# Mutating a minibinder against a phosphotransferase EIIB protein

The target is the phosphotransferase system EIIB component type 2/3 domain-containing protein from Exiguobacterium.

Target sequence: MDSEIIYFVCESGMASSIMRAAILRKRLCERGISAYVKTCRINELPDQACFIVGETQLIHRHVWKVQCHVHPVDQILDPVAYDVVLESWQKRVRQND

Starting binder sequence: SFLEVFLEFIFYIADMLGDDLKEKAEELKREFYRLSEKEQARMLVRMLDKKIEELRERIEDEDISDDYREELRSALDAAREMKRYLERRYLN

Computed backbone of the complex, before any changes:
């Protein structure tokens, strides 16, 4: 179980993915949250990936395992859009303590 | 400032294009940090306009690989999206 990795799924090329992930990484840093953000396409996700973030349209085109924590985001350049993602991550980590 | 994330992305585009903007990165960051948020957004939009034009020209180069061209298109789309966001949020 990859409990320390957030998978940011993008259909776009690497540059767009880097930009979007950097926004999430900055939010994590501001909150002092220790998590790694990995960008990838959906077909590159490892089987153990369990915490997924991505643009709503992309997320909805894929069928996710019931146990996956999946977070569609609409306003992907707005840092406030990730507040729900950060709260969900922190809740999950606290439950595993 | 959160707008720093967008400045770092512009440096990434510059590096992708082989631009020597990275050599001035520390000076540009110091200038950027002295500005108000609205002035920061203006600086970013000016830099993005320049990079958008450079990206458009490089994409049309028939001698680059398909993979590199795809990455340039991704950067162009991201730069345009970022510019629209900055204009709506900060510049109206």
């Amino acid at each position: 179980m990859d409990s320390e990795i957030i998978y940011f799924v993008c259909e776009s090329g690497m540059a767009s993915s880097i930009m979007r992930a950097a926004i999430l990484r900055k939010r994590l840093c501001e909150r002092g949250i220790s998590a790694y953000v990995k960008t990838c396409r959906i077909n590159e996700l490892p089987d153990q990936a369990c915490f997924i973030v991505g643009e709503t349209q992309l997320i909805h085109r894929h069928v996710w395992k019931v146990q996956c924590h999946v977070h569609p985001v609409d306003q992907i350049l707005d840092p406030v859009a990730y507040d729900v993602v950060l709260e969900s991550w922190q809740k999950r980590v606290r439950q595993n303590d | 400032s959160f707008l720093e994330v967008f400045l770092e992305f512009i440096f990434y585009i510059a590096d992708m294009l082989g631009d020597d903007l990275k050599e001035k990165a520390e000076e540009l960051k110091r200038e950027f940090y002295r500005l108000s948020e609205k002035e920061q957004a203006r600086m970013l939009v000016r830099m993005l306009d320049k990079k958008i034009e450079e990206l458009r020209e490089r994409i049309e180069d028939e001698d680059i690989s398909d993979d590199y061209r795809e990455e340039l298109r991704s950067a162009l789309d991201a730069a345009r999206e970022m510019k629209r966001y900055l204009e709506r949020r900060y510049l109206n």

All structures and binding effects here are computed predictions, not measurements.

## p.Glu81Gln/p.Tyr85His

Problem: After p.Glu81Gln/p.Tyr85His, how well does this binder bind?

Solution: Probably less well than the starting design, which remains the baseline. On binder helix 4, Gln81 replaces a salt bridge to target Arg20 with a hydrogen bond and loses contact with target Leu77. The smaller His85 keeps target Leu77 but no longer reaches Asp78. Either mutation could be responsible.

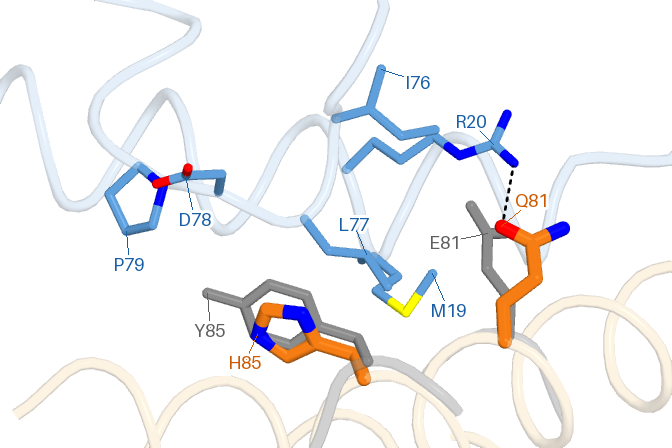
Mutations p.Glu81Gln/p.Tyr85His near target Arg20, Leu77 and Asp78, with old side chains gray, new ones orange and target residues blue. These views use one predicted model apiece and draw its polar contacts as dashes; a bond that most other predictions lack is treated as absent in the text.

## p.Tyr12Phe/p.Tyr85Leu

Problem: True or false: p.Tyr12Phe/p.Tyr85Leu weakens binding.

Solution: True, predicted binding weakens, and the baseline stays. On binder helix 1, Phe12 meets target Ala15 and Ile18 just as tyrosine does. Leu85 keeps target Asp78 but loses Leu77. Both mutants so far replace Tyr85, suggesting that its broad ring helps span these two target residues.

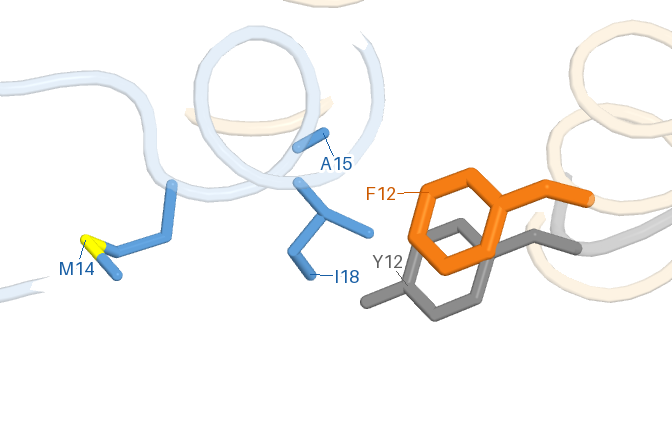
Mutation p.Tyr12Phe beside target Met14, Ala15 and Ile18.

## p.Leu35Lys/p.Met82Leu

Problem: How does p.Leu35Lys/p.Met82Leu affect recognition of the target?

Solution: Predicted recognition improves, and this mutant becomes the baseline. On binder helix 4, Leu82 takes over methionine's contact with target Met19, while binder Ser74 gains a hydrogen bond to the backbone of target Met14. Position 35, in a binder loop, has no lasting target contact before or after. The less flexible leucine may suit the hydrophobic contact, or lysine may suit the loop; their effects cannot be separated.

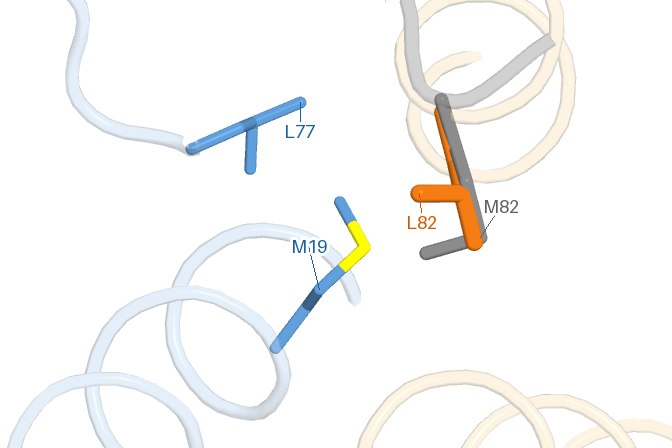
Mutation p.Met82Leu beside target Met19 and Leu77.

## p.Phe2Tyr/p.Ala78Gly

Problem: After p.Phe2Tyr/p.Ala78Gly, how well does this binder bind?

Solution: Probably better than before, so both mutations join the baseline. On binder helix 1, Tyr2 keeps the ring contacts with target Ile23, Lys26 and Pro79 and trades Arg27 for Glu30, which offers its hydroxyl a hydrogen-bond partner. On helix 4, Ala78 rests against target Ser16, whereas Gly78 only grazes Ser16 and Met19. The new hydrogen bond may help outweigh the loss of binder Glu4's salt bridge to target Lys26, though glycine could also contribute.

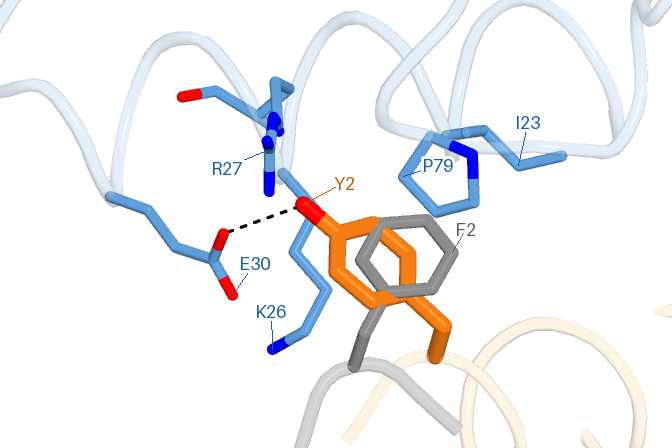
Mutation p.Phe2Tyr among target Ile23, Lys26, Arg27, Glu30 and Pro79.

## p.Phe6Leu/p.Tyr12Arg

Problem: True or false: p.Phe6Leu/p.Tyr12Arg makes this a weaker binder.

Solution: True, it is predicted to be far weaker, and the baseline stands. Binder Phe6 touches target Met19 and Ile23, but leucine reaches only Met19. Arg12 retains target Ile18 and loses Ala15. Removing both rings from helix 1 probably leaves this hydrophobic surface poorly covered, with a charge now beside it.

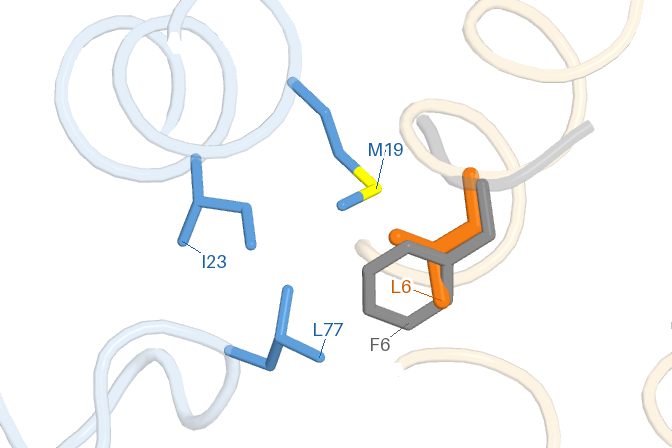
Mutation p.Phe6Leu near target Met19, Ile23 and Leu77.

## p.Tyr2Leu

Problem: What does p.Tyr2Leu do to recognition?

Solution: Predicted recognition suffers, so the baseline keeps Tyr2. Leucine still meets target Ile23 and Pro79 but loses Lys26 and Glu30, including the hydrogen bond. This site appears to reward a side chain that covers the hydrophobic patch and also reaches its polar edge.

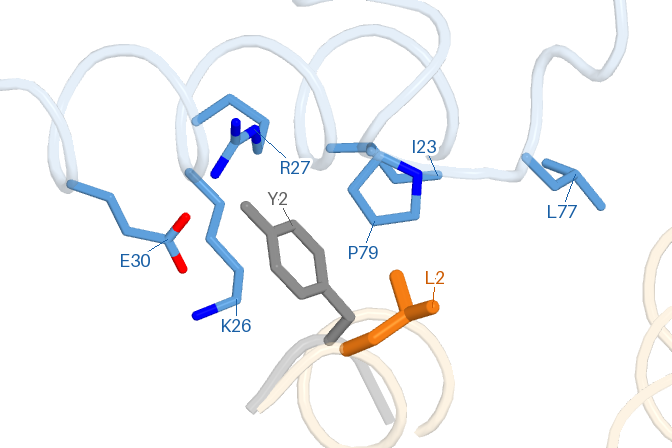
Mutation p.Tyr2Leu among target Ile23, Lys26, Glu30 and Pro79.

## p.Ser1Gln/p.Phe9Lys

Problem: After p.Ser1Gln/p.Phe9Lys, how well does this binder bind?

Solution: Probably far less well, and neither mutation is kept. In the baseline, Ser1 brushes target Lys26 and Phe9 lies against target Met19. The mutant cannot be placed reliably on the target, so its contacts are unknown. Putting a charged lysine into a hydrophobic contact is a plausible cause.

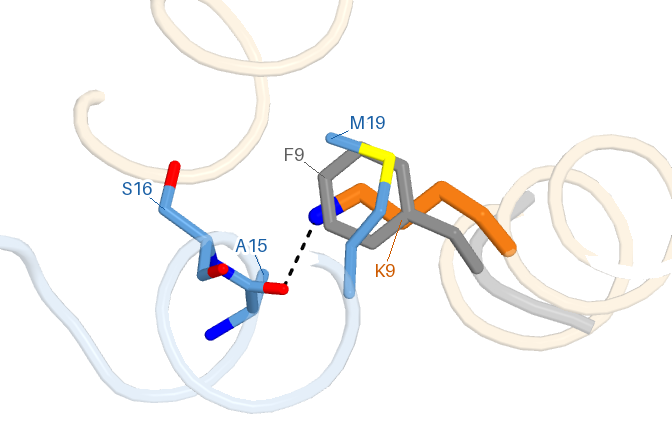
Mutation p.Phe9Lys with target Ala15, Ser16 and Met19.

## p.Glu71Ile/p.Ser74Ala

Problem: True or false: p.Glu71Ile/p.Ser74Ala weakens binding.

Solution: True, predicted binding falls sharply, and the baseline stays. On binder helix 4, Glu71 hydrogen-bonds to the backbone of target Met14 and Ala15 and forms a salt bridge with Arg41. Binder Ser74 bonds to the backbone of target Gly13, Ala15 and Ser16, and to the Ser16 side chain. Ile71 makes no stable contact, and Ala74 only skims target Ala15. A target helix begins here, and its exposed backbone amides probably need polar partners.

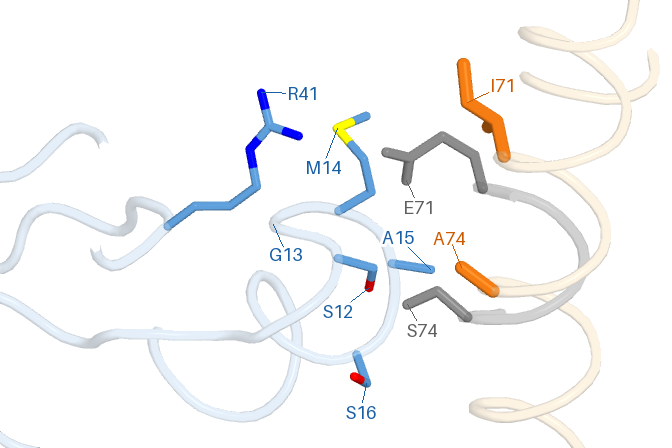
Mutations p.Glu71Ile/p.Ser74Ala beside target Ser12 through Ser16 and Arg41.

## p.Glu81Asp/p.Tyr85Ala

Problem: Can you explain the effect of p.Glu81Asp/p.Tyr85Ala on recognition?

Solution: Predicted recognition suffers greatly, leaving the baseline unchanged. Asp81 preserves the salt bridge to target Arg20 while shifting from Leu77 to Ile76. Ala85 touches target Leu77 but loses Asp78, and binder Tyr2 slips away from target Glu30 and Pro79. With the salt bridge intact, the missing Tyr85 ring is the likelier cause.

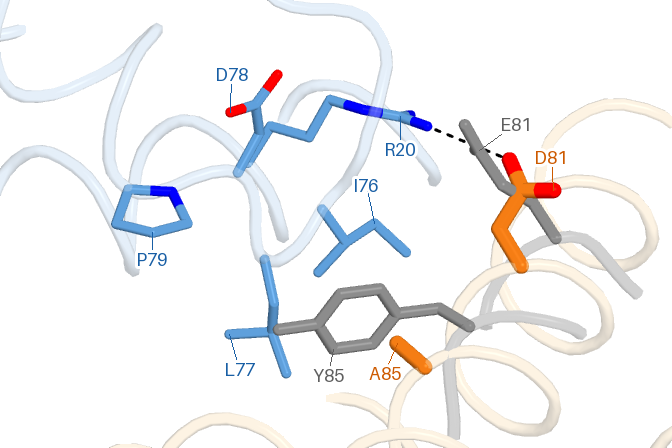
Mutations p.Glu81Asp/p.Tyr85Ala near target Arg20, Ile76, Leu77 and Asp78.

## p.Ser1Tyr/p.Phe9Ile

Problem: After p.Ser1Tyr/p.Phe9Ile, how well does this binder bind?

Solution: Probably far less well, so the baseline holds. Tyr1 finds no lasting partner. Ile9 still touches target Met19, but binder Phe6 loses that residue and binder Tyr2 loses target Ile23. Hydrophobicity alone may be insufficient at position 9, although the mutation at position 1 could share the blame.

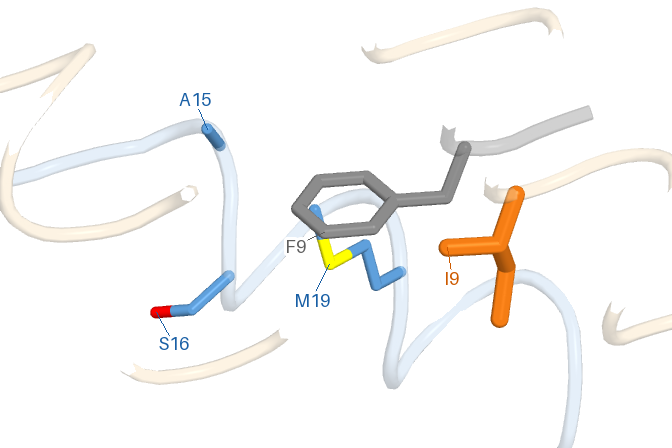
Mutation p.Phe9Ile with target Ala15, Ser16 and Met19.

## p.Val5Tyr/p.Tyr12Phe

Problem: True or false: p.Val5Tyr/p.Tyr12Phe makes this a weaker binder.

Solution: True, it is expected to be much weaker and is set aside. On binder helix 1, Val5 sits against target Ala22, whereas Tyr5 lies against Lys26 instead. Binder Phe12 again preserves its contacts. Tyrosine may be too bulky opposite target Ala22, though a cost from losing the Tyr12 hydroxyl remains possible.

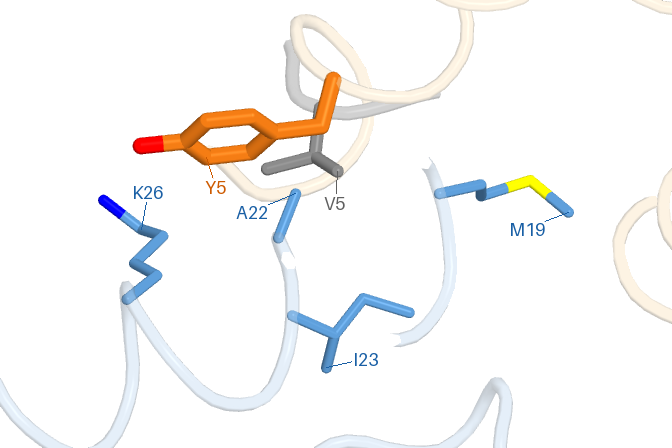
Mutation p.Val5Tyr beside target Ala22, Ile23 and Lys26.

## p.Glu81Arg/p.Arg88His

Problem: How does p.Glu81Arg/p.Arg88His affect recognition?

Solution: Predicted recognition looks essentially the same, and the baseline stays. Arg81 brings a positive charge close to target Arg20 but forms a salt bridge with target Glu55, which may compensate. Farther along helix 4, His88 gives up only a glancing contact with target Gln75. The original salt bridge seems replaceable.

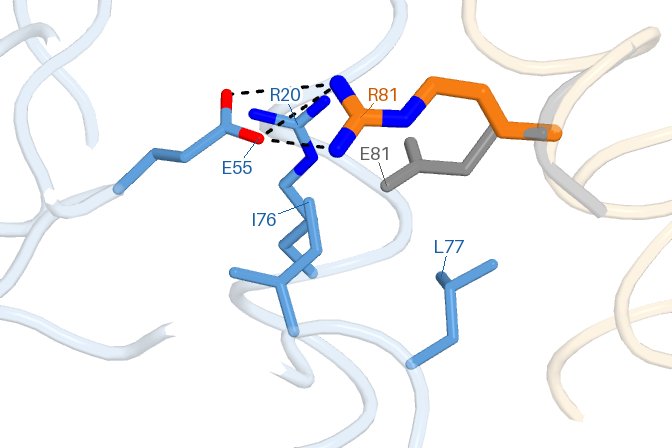
Mutation p.Glu81Arg near target Arg20, Glu55 and Leu77.

## p.Val5Ala/p.Ala75Ser

Problem: After p.Val5Ala/p.Ala75Ser, how well does this binder bind?

Solution: Probably far less well, and both mutations are dropped. Ala5 scarcely reaches target Ala22. Position 75 only grazes target Ala15 in either form, but neighboring binder Ser74 loses its hydrogen bond to that residue's backbone. Alanine may underfill valine's space, or Ser75 may disturb the nearby polar network.

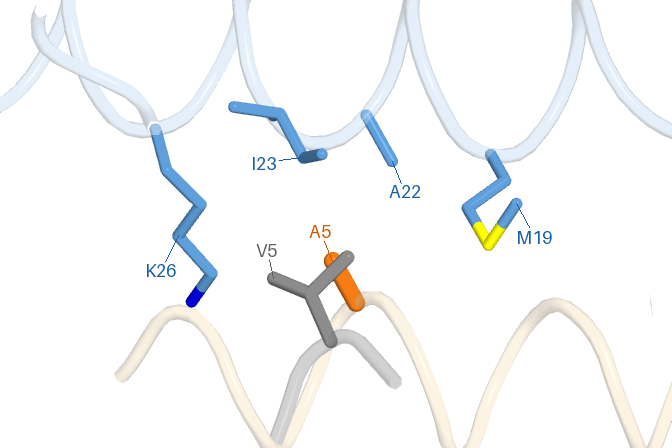
Mutation p.Val5Ala beside target Met19, Ala22 and Ile23.

## p.Phe9Trp

Problem: True or false: p.Phe9Trp weakens binding.

Solution: False, predicted binding strengthens, and this mutant becomes the baseline. Where Phe9 meets only target Met19, Trp9 also covers Ala15 and Ile18 and hydrogen-bonds to the Ala15 backbone. The gain belongs to this single mutation, probably because the larger indole ring supplies both hydrophobic surface and an NH donor.

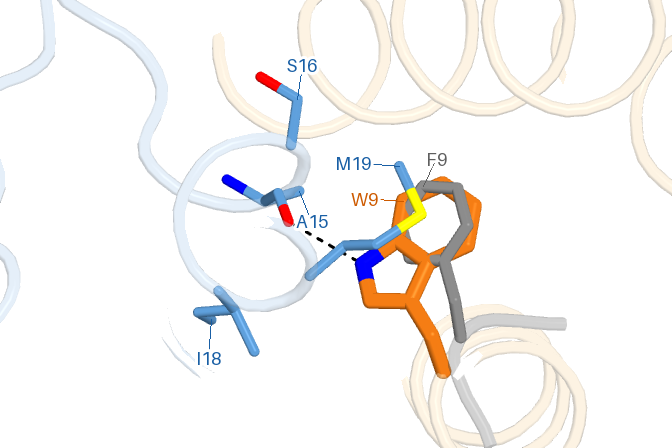
Mutation p.Phe9Trp with target Ala15, Ile18 and Met19.

## p.Glu70Arg

Problem: What does p.Glu70Arg do to recognition?

Solution: Predicted recognition is about the same, so the baseline stands. On binder helix 4, Glu70 lightly brushes target Ser12 and Gly13, while Arg70 rests against Ser12. These loop residues are uncharged, which may explain why reversing the charge matters so little.

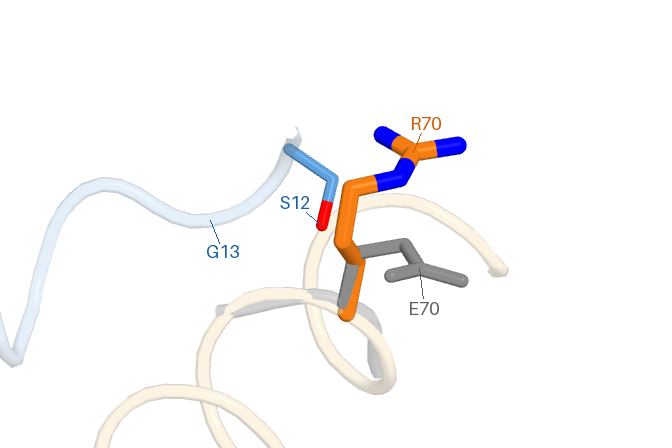
Mutation p.Glu70Arg beside target Ser12 and Gly13.

## p.Glu70Thr

Problem: After p.Glu70Thr, how well does this binder bind?

Solution: Probably about as well as before, and the baseline keeps Glu70. Threonine also makes closer contact with target Ser12, without evident benefit. Negative, positive and neutral side chains fare alike, suggesting a tolerant position at the interface's edge.

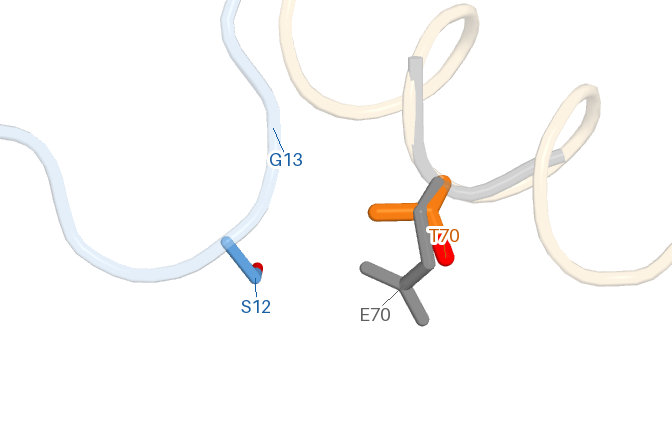
Mutation p.Glu70Thr beside target Ser12 and Gly13.

## p.Glu81Asp

Problem: True or false: p.Glu81Asp makes this a weaker binder.

Solution: False; its predicted binding barely shifts, and the baseline stays. The shorter Asp81 loses target Leu77 but keeps the salt bridge to Arg20. This points to p.Tyr85Ala as the main cost in p.Glu81Asp/p.Tyr85Ala, although the baseline now also carries Trp9.

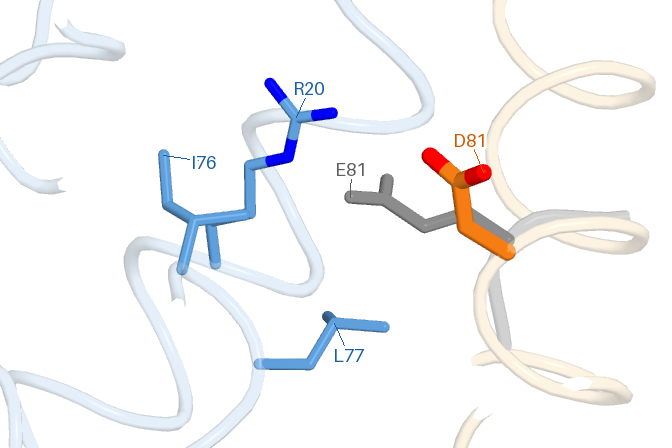
Mutation p.Glu81Asp near target Arg20, Ile76 and Leu77.

## p.Ser74Met

Problem: Can you explain the effect of p.Ser74Met on recognition?

Solution: Predicted recognition suffers greatly, so Ser74 stays. Methionine touches target Ser12 but forfeits the hydrogen bonds to Gly13, Ala15 and Ser16, and binder Trp9 loses target Ile18. Together with p.Glu71Ile/p.Ser74Ala, this suggests that the site needs a small side chain bearing a hydroxyl.

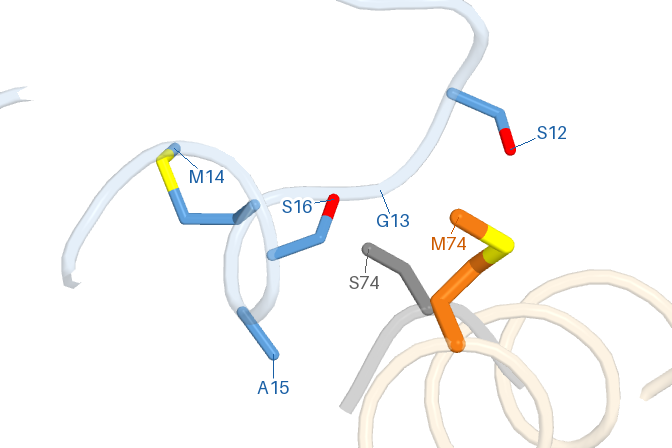
Mutation p.Ser74Met beside target Ser12 through Ser16.

## The final design

The best design carries p.Phe2Tyr/p.Phe9Trp/p.Leu35Lys/p.Ala78Gly/p.Met82Leu. It has a confidently modelled interface and is predicted to bind far better than the starting binder.

Final sequence: SYLEVFLEWIFYIADMLGDDLKEKAEELKREFYRKSEKEQARMLVRMLDKKIEELRERIEDEDISDDYREELRSALDGARELKRYLERRYLN

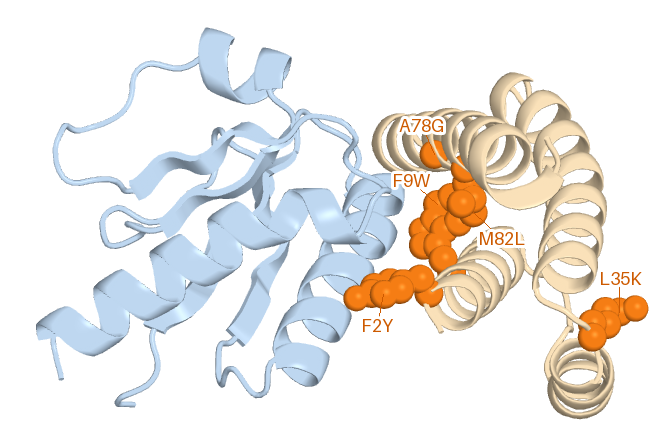
The final complex, with the target pale blue, the binder pale orange and side chains that differ from the start as orange spheres.

## What this target wants from a binder

On binder helix 1, the predictions favor aromatic rings that combine hydrophobic contact with a hydrogen bond: Trp9 over target Ala15, Ile18 and Met19, and Tyr2 reaching from target Ile23 to Glu30. Paired mutations also support keeping binder Phe6, Tyr12 and the medium-sized Val5 opposite target Ala22.

On binder helix 4, they favor a small, polar Ser74, and probably an acidic Glu71, to meet the backbone where the target helix begins. Binder Leu82 suits target Met19 and Leu77, and binder Tyr85 spans target Leu77 and Asp78, though neither is tested alone. Binder positions 70 and 81 tolerate some variation.

The predictions argue against replacing the interface rings with smaller or charged side chains, shrinking or greatly enlarging binder Val5, and exchanging the hydrogen bonds to the target backbone for hydrophobic contact.